# Shaping a nanobody against a YcgL domain-containing protein

A lone tryptophan sits on a helix of the target, a YcgL domain-containing protein from Paenibacillus. The site under study runs from that helix to a second one rich in acidic side chains.

Target sequence: MKSYSLYYFDDSEHSNWEAESKGYRNDVFVKFQDEVFRLHVYDHVRLIQDFEEEIKQYGYYQIEPNLILVQTVNEKEIIKTINNLIRTDYFQKIKPMEKEEIGTKNLIKITK

Starting nanobody: QWQLVESGGGLVQAGGSLRLSCTASGFTFSKYDMGWYRQTAGNEREWVAFIRIDSYPFYADSVKGRFTISRDNAKNTVYLQMNSLKPEDTAVYYCAAFLILRRGDREYWGQGTPVTVSS

The two are predicted to dock like this:
Amino acid sequence: MKSYSLYYFDDSEHSNWEAESKGYRNDVFVKFQDEVFRLHVYDHVRLIQDFEEEIKQYGYYQIEPNLILVQTVNEKEIIKTINNLIRTDYFQKIKPMEKEEIGTKNLIKITK
Amino acid sequence: QWQLVESGGGLVQAGGSLRLSCTASGFTFSKYDMGWYRQTAGNEREWVAFIRIDSYPFYADSVKGRFTISRDNAKNTVYLQMNSLKPEDTAVYYCAAFLILRRGDREYWGQGTPVTVSS
Repeated sequence: MKSYSLYYFDDSEHSNWEAESKGYRNDVFVKFQDEVFRLHVYDHVRLIQDFEEEIKQYGYYQIEPNLILVQTVNEKEIIKTINNLIRTDYFQKIKPMEKEEIGTKNLIKITK
Repeated sequence: QWQLVESGGGLVQAGGSLRLSCTASGFTFSKYDMGWYRQTAGNEREWVAFIRIDSYPFYADSVKGRFTISRDNAKNTVYLQMNSLKPEDTAVYYCAAFLILRRGDREYWGQGTPVTVSS
């Protein structure tokens, strides 16, 4: 398995609970092969909430770049998903973050 | 305009039960996730329970097995059944409604209902 590192802005019990209960977190950073990728991780209930409001207001829903749907927005499912995304060469198909976008501060390493 | 009105708080002996209610108006209740939060003097507000639009519930570890959140979309009401109450559960309990949007969240908060659990 090719190696990577996973980071969040906040790994507190409260932050992780909010991600799971609200069905989303957008601070999922993957460092892979000297590039950093930011993922927006949703569950299906959150996607439906967004879809309905976007349709109501604008008439269409533009799916965000790097949107990933999971069954449950928690660390176990996110790690499992990243492992599978690496196997399918997903990170070769999307744009990494620009170096200027990557702050070195306020990221908390999740993977050991 | 929108309104969240909590009721059902009060004084109860340790080991007892209370049922909190929160009735909503002025927005489409079925589109909002609902939650119960609590706060003691001098501390940050903490989450207690959360229920999504599909009625799937979440609980803080400190209340799992003792508290049950539920919703009745026909009555625009969310409930918190609190059993096996402990003195540590003493707090002001707040109802909250959340519409989580990619372009920004909407949050509505009630005024709170006090709960006192005596030993």

All structures and outcomes here are computed, reflecting the quality of a predicted interface with no experiment behind it. Residues are numbered sequentially along each chain, not by an antibody scheme, and CDR1, CDR2 and CDR3 are the nanobody's binding loops.

## R52L and R102K

In CDR2, R52 forms a salt bridge with target D43 and hydrogen bonds to the backbone of S21 and K22, while R102 in CDR3 pairs with target E64. What happens with leucine and lysine in their respective places?

The design is a far poorer predicted binder than the start, and both swaps are dropped. It cannot be placed reliably on the target. Losing the charge that pairs with D43 is a plausible cause, but this design cannot separate the two swaps.

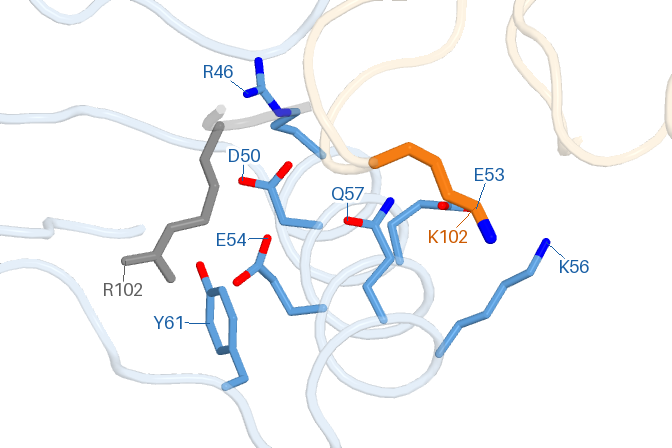
R102K laid onto the earlier pose near target D50, E54 and Y61, with the old side chain gray, the new one orange and target residues blue. Each close-up shows one of several predicted models, with close polar atoms joined by dashes; only those that persist from model to model count as bonds in the text.

## I100L

I100 in CDR3 rests against target K22, Y24 and R46. Does its isomer leucine make a difference?

The calculation favors it, and I100L is carried forward. Leucine keeps K22 and R46 but leaves Y24, while the binder's framework residue W47 gains contact with target E13 and H14. Moving the side chain's branch away from the backbone may let the nanobody settle more comfortably.

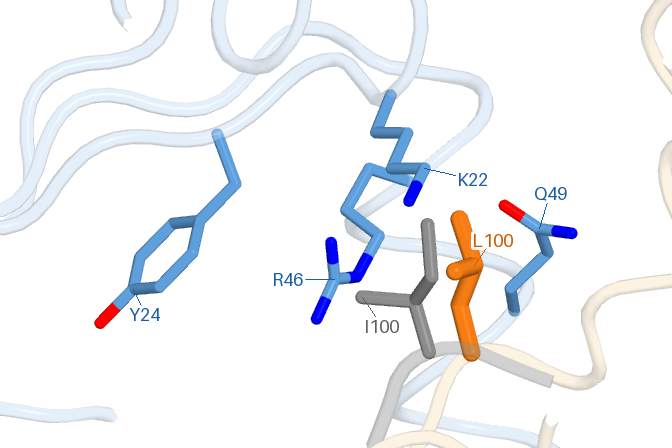
I100L with target K22, Y24, R46 and Q49.

## R52V

Binder R52 still holds target D43 and the backbone of S21, and lies against V45. Can valine take its place?

This design is expected to be a much weaker binder than the best design so far, so R52 stays. No dependable pose emerges. Valine is short and offers neither a charge nor a side-chain hydrogen bond, which suggests that arginine's polar contacts anchor CDR2.

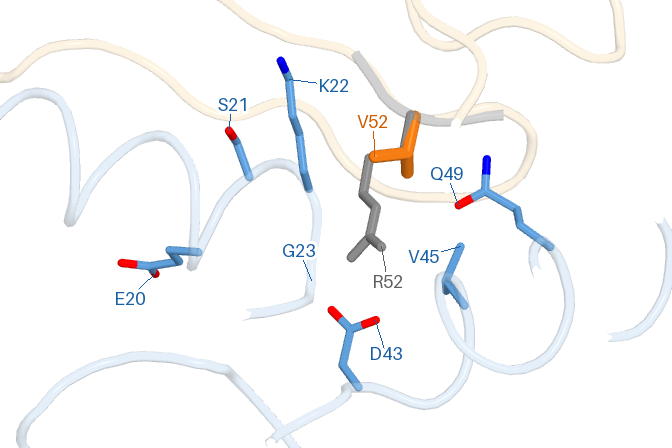
R52V laid onto the earlier pose, near target S21, D43 and V45.

## F50H

The ring of F50 in CDR2 meets target W17, S21 and K22. How does histidine's smaller, polar ring fare there?

It gives a better predicted binder, which becomes the best design so far. H50 retains all three neighbors and adds a hydrogen bond to the backbone of target S21. It probably suits this spot because it can pack like a ring while satisfying a polar backbone group.

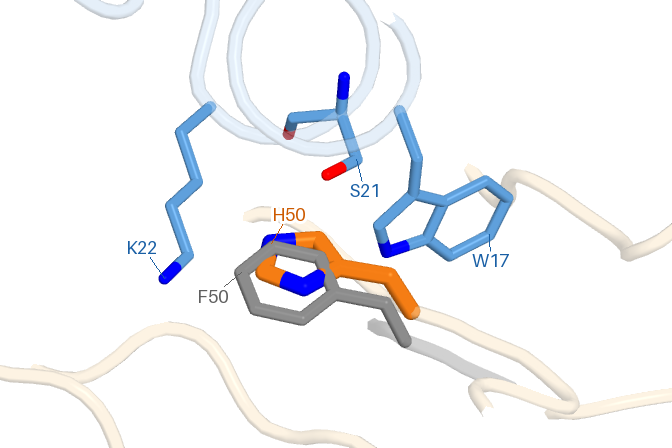
F50H beside target W17, S21 and K22.

## F58L

F58, also in CDR2, covers target W17, E20 and S21. What follows when leucine replaces it?

The swap is strongly disfavored by the calculation and is set aside. Leucine touches the same residues, but binder H50 and R52 lose their packing against target K22. A broad, flat ring may support this patch in a way that a branched side chain cannot.

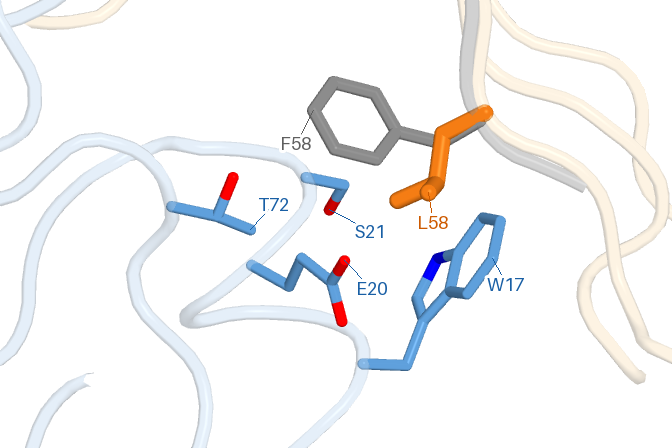
F58L with target W17, E20 and S21.

## R52T and R102N

Binder R52 pairs with target D43, and binder R102 now pairs with both E54 and E64 of the target. What if they become threonine and asparagine, polar but neutral?

Much weaker binding is predicted, and neither swap is kept. The pose is too uncertain to describe. Removing two positive charges from an acidic site is a likely reason, though the share of each is unknown.

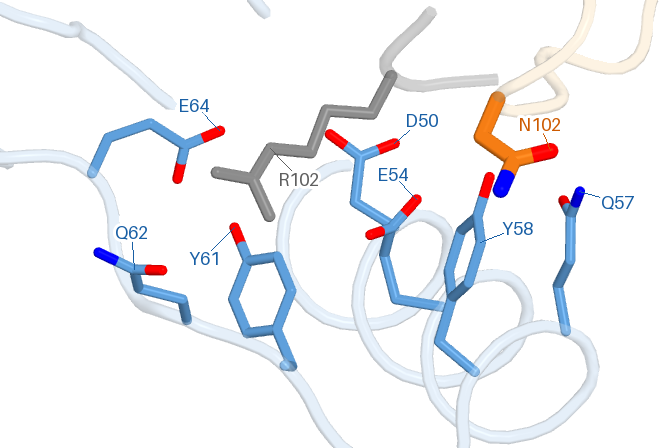
R102N laid onto the earlier pose, near target D50, E54 and E64.

## L100I

Binder L100 leans on target K22 and R46. With H50 now in the binder, what does a return to isoleucine do?

It produces a far poorer predicted binder, so leucine remains. No convincing placement is found. Branching next to the backbone may fit this position badly, but the starting design had a pose with isoleucine, and the contacts do not explain the size of the drop.

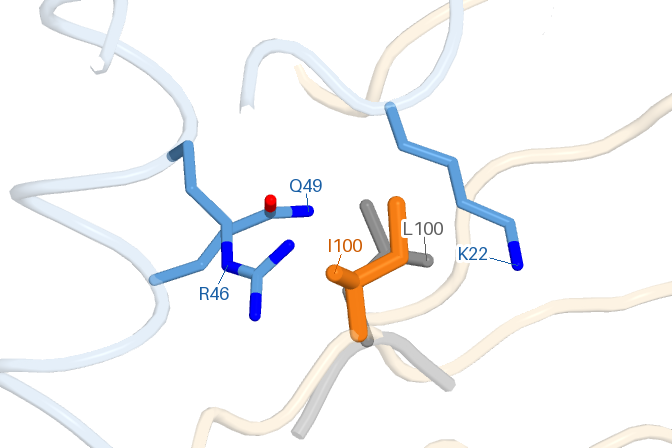
L100I near target K22, R46 and Q49.

## L100Y

Suppose the same binder leucine, lying against target K22 and R46, grows into tyrosine. How does the design compare?

The calculation strongly disfavors it, and it is dropped. Y100 keeps both neighbors, and its backbone forms a hydrogen bond to R46. However, binder W47 loses target E13 and H14, and binder H50 loses K22. The larger ring may shift the nanobody away from the helix bearing those target residues.

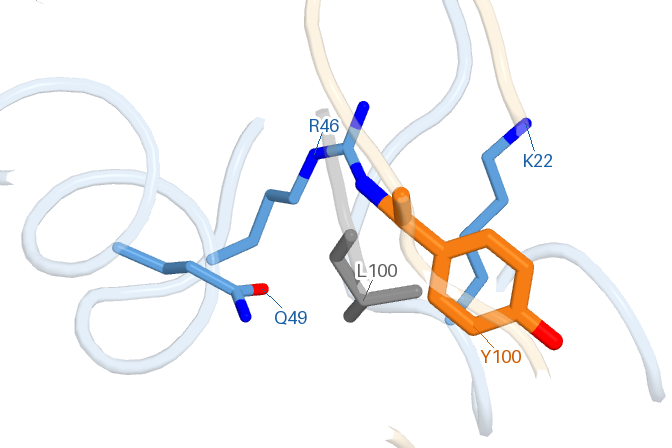
L100Y among target K22, R46 and Q49.

## F58Q

Binder F58 sits over target W17, E20 and S21, two of which are polar. Does glutamine suit that setting?

The design is expected to be a far weaker binder, and F58 is retained. There is no trustworthy pose to inspect. Taken with F58L, the result suggests that the patch around target W17 calls for an aromatic face.

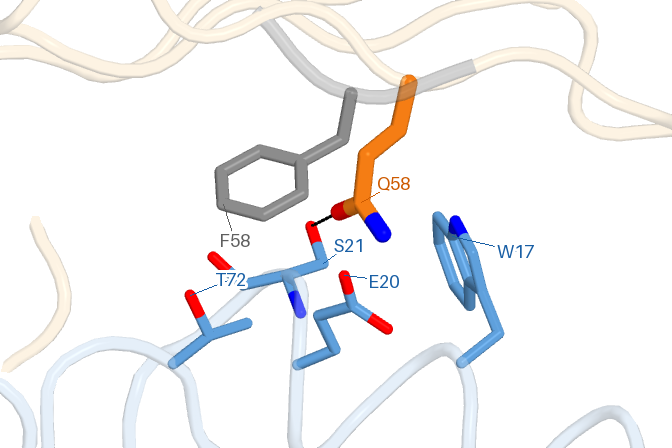
F58Q near target W17, E20 and S21.

## L100N and R103G

In CDR3, L100 touches target K22 and R46, while R103 forms a salt bridge with target E54 and a hydrogen bond to target Y58. What comes of asparagine at 100 and glycine at 103?

Together they make a much poorer predicted binder, and both are discarded. N100 turns to hydrogen bond with target Y42 and D50, and G103 makes no lasting contact. Binder H50 also parts from target W17. Lost packing, lost charge and a floppier loop could each contribute.

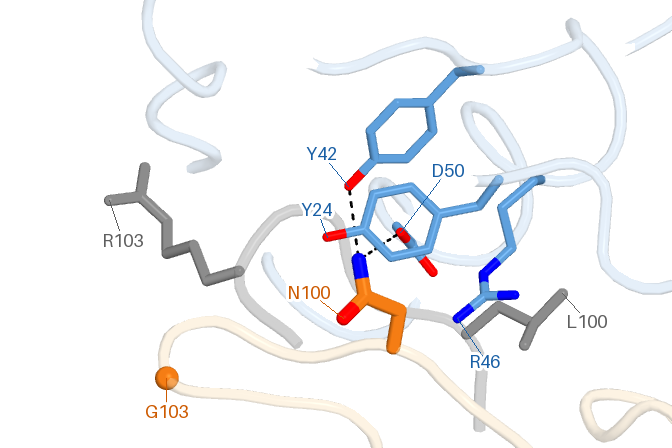
L100N and R103G near target Y24, Y42, R46 and D50, with the old binder laid onto the new pose.

## L101Y and R102K

L101 in CDR3 touches only target E53. Its neighbor R102 forms salt bridges with target E54 and E64 and a hydrogen bond to the backbone of Q62. What do tyrosine at 101 and lysine at 102 bring?

This design is expected to be a stronger binder, and both swaps join the best design so far. Y101 spreads over target E53, E54 and Q57 and hydrogen bonds to E54. K102 gives up the Q62 bond but keeps both salt bridges, reaches target Y24 and bonds through its backbone to D50. Wider coverage of the acidic helix with the charge preserved may explain the gain, but neither swap can be credited alone.

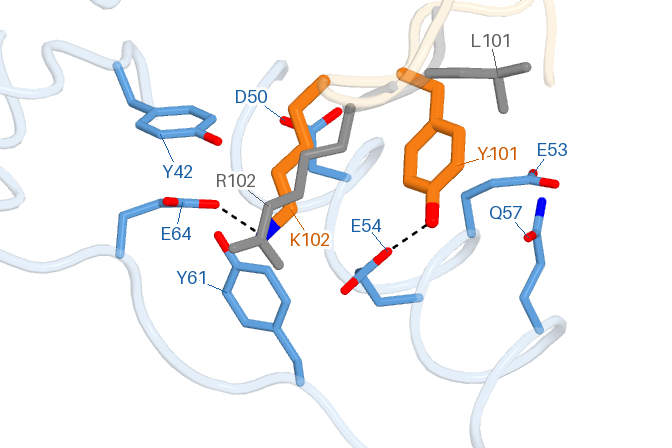
L101Y and R102K with target D50, E53, E54, Q57 and E64.

## I53F

I53 in CDR2 nestles against target V45 and Q49. What is the effect of a bulkier phenylalanine?

The result is a poorer predicted binder, so isoleucine stays. F53 meets the same two residues, and binder D54 comes into contact with V45. The ring may add bulk without finding a new partner, though the contacts show no clear cause.

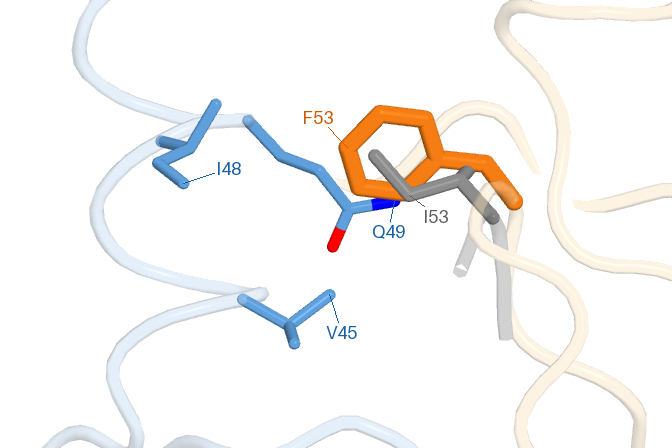
I53F beside target V45, I48 and Q49.

## D54M

D54 in CDR2 only grazes target V45. How does a flexible, hydrophobic methionine do here?

It is disfavored by the calculation and is not kept. M54 settles against V45, binder Y56 meets target H44, and binder R52 gains hydrogen bonds to target Q49 and the K22 backbone. These added contacts leave the decline unexplained.

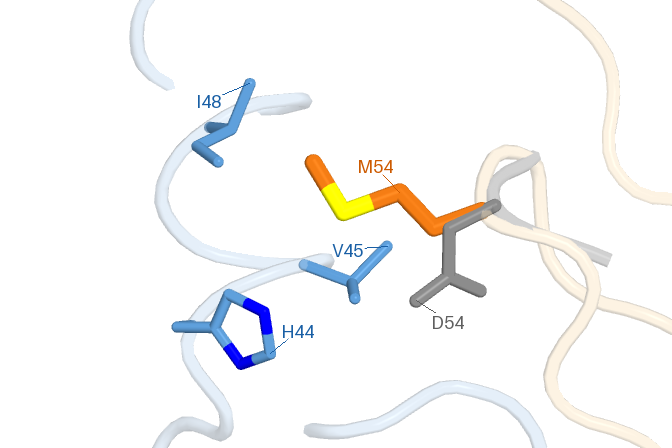
D54M with target H44, V45 and I48.

## L99I

L99 in CDR3 makes just a glancing contact with target E53. Does changing it to isoleucine matter?

Predicted binding is essentially unchanged, and the best design so far keeps leucine. I99 has no consistent contact with the target. Elsewhere, the backbone of binder Y101 bonds to target R46, while binder D105 approaches the like charge of target E18. Position 99 probably contributes little directly.

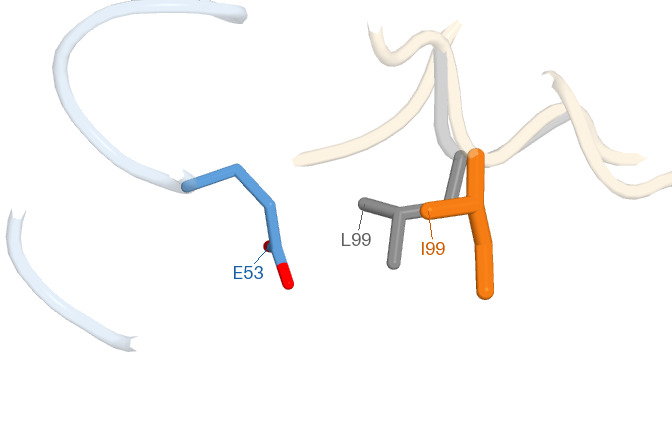
L99I near target E53.

## D33N

D33 in CDR1 makes a hydrogen bond to target Q49. What happens with asparagine, similar in shape but uncharged?

A far weaker binder is expected, so D33 remains. N33 loses the Q49 bond and merely brushes target S21, and binder H50 loses its own bond to S21. Aspartate's carboxylate, the stronger hydrogen bond acceptor, may help hold the surrounding interface in register.

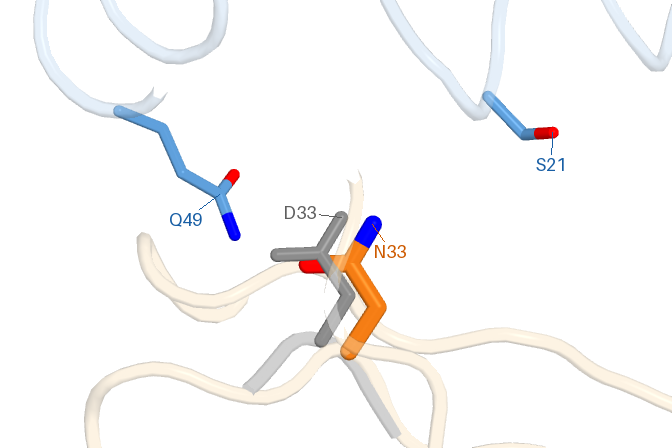
D33N with target S21 and Q49.

## L100Y alongside Y101 and K102

With the next two positions changed, binder L100 now touches target Q49 as well as K22 and R46. How does tyrosine fare in this version of the loop?

Once again the calculation strongly disfavors it, and leucine is kept. Y100 misses Q49, binder H50 loses target W17 and its bond to S21, and binder W47 loses target E13. As before, extra bulk here seems to disturb contacts some distance away.

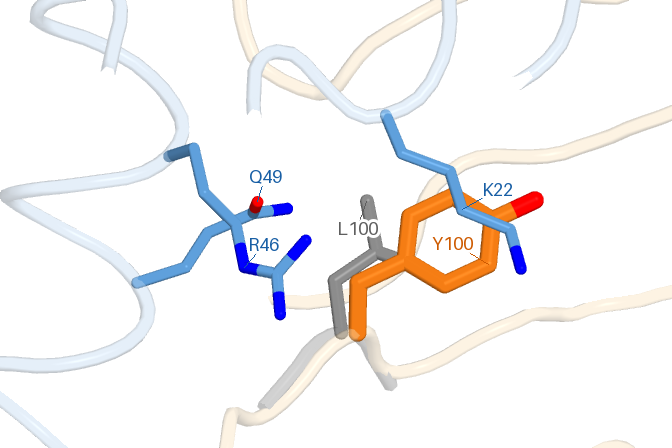
L100Y beside target K22, R46 and Q49.

## D54W

Binder D54 scarcely reaches target V45. What if it becomes tryptophan, the largest side chain?

The design is a poorer predicted binder and is set aside. W54 lies across target H44, V45 and I48, so lack of contact is not the explanation. Since methionine also lost ground, aspartate may help through its charge or by shaping the CDR2 turn.

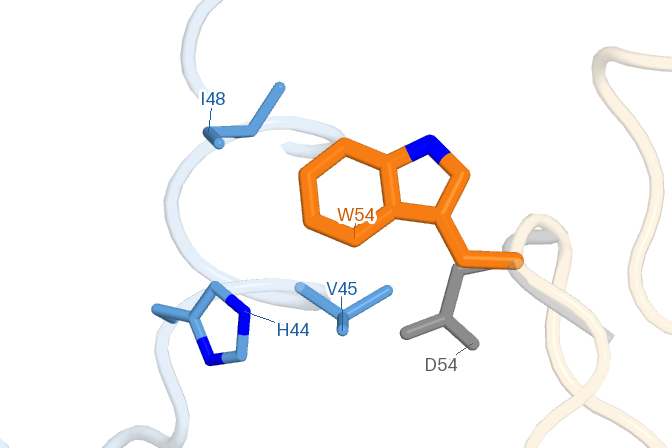
D54W against target H44, V45 and I48.

## The resulting design

The best design overall carries F50H, I100L, L101Y and R102K. It is a far better predicted binder than the start, and its interface is modelled with confidence.

Final sequence: QWQLVESGGGLVQAGGSLRLSCTASGFTFSKYDMGWYRQTAGNEREWVAHIRIDSYPFYADSVKGRFTISRDNAKNTVYLQMNSLKPEDTAVYYCAAFLLYKRGDREYWGQGTPVTVSS

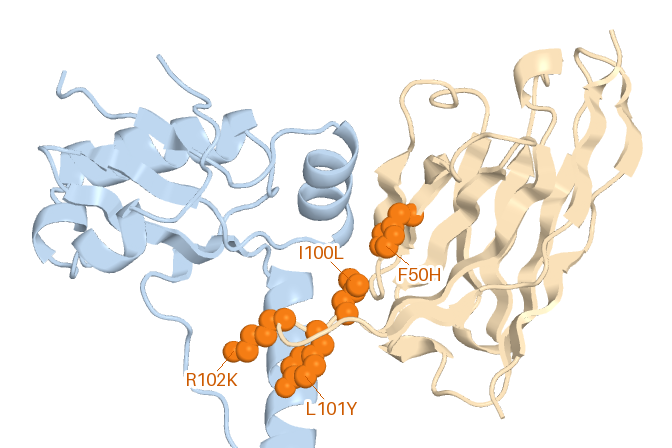
The final complex, with the target pale blue, the binder pale orange and the side chains that differ from the start as orange spheres.

## What this target wants from a binder

Around target W17, S21 and K22, the predictions favor rings: phenylalanine at binder position 58 and a hydrogen-bonding histidine at 50, with framework W47 alongside. In the middle of the site they favor specific polar partners, binder R52 for target D43 and binder D33 for target Q49. Nearby, the preferred hydrophobic side chains are moderate in size, with isoleucine at binder position 53 against target V45 and leucine at 100 against target K22, R46 and Q49.

Toward target D50, E53, E54 and E64, the favored CDR3 presents Y101 followed by two positive charges, K102 and R103, although swaps at these positions were tested only in pairs.

The predictions argue against removing the charge at binder positions 33 or 52, giving up the ring at 58, replacing leucine at 100, or adding hydrophobic bulk at 53 and 54. Extra contacts alone do not make a better predicted binder, and each swap is best judged by what happens across the whole interface.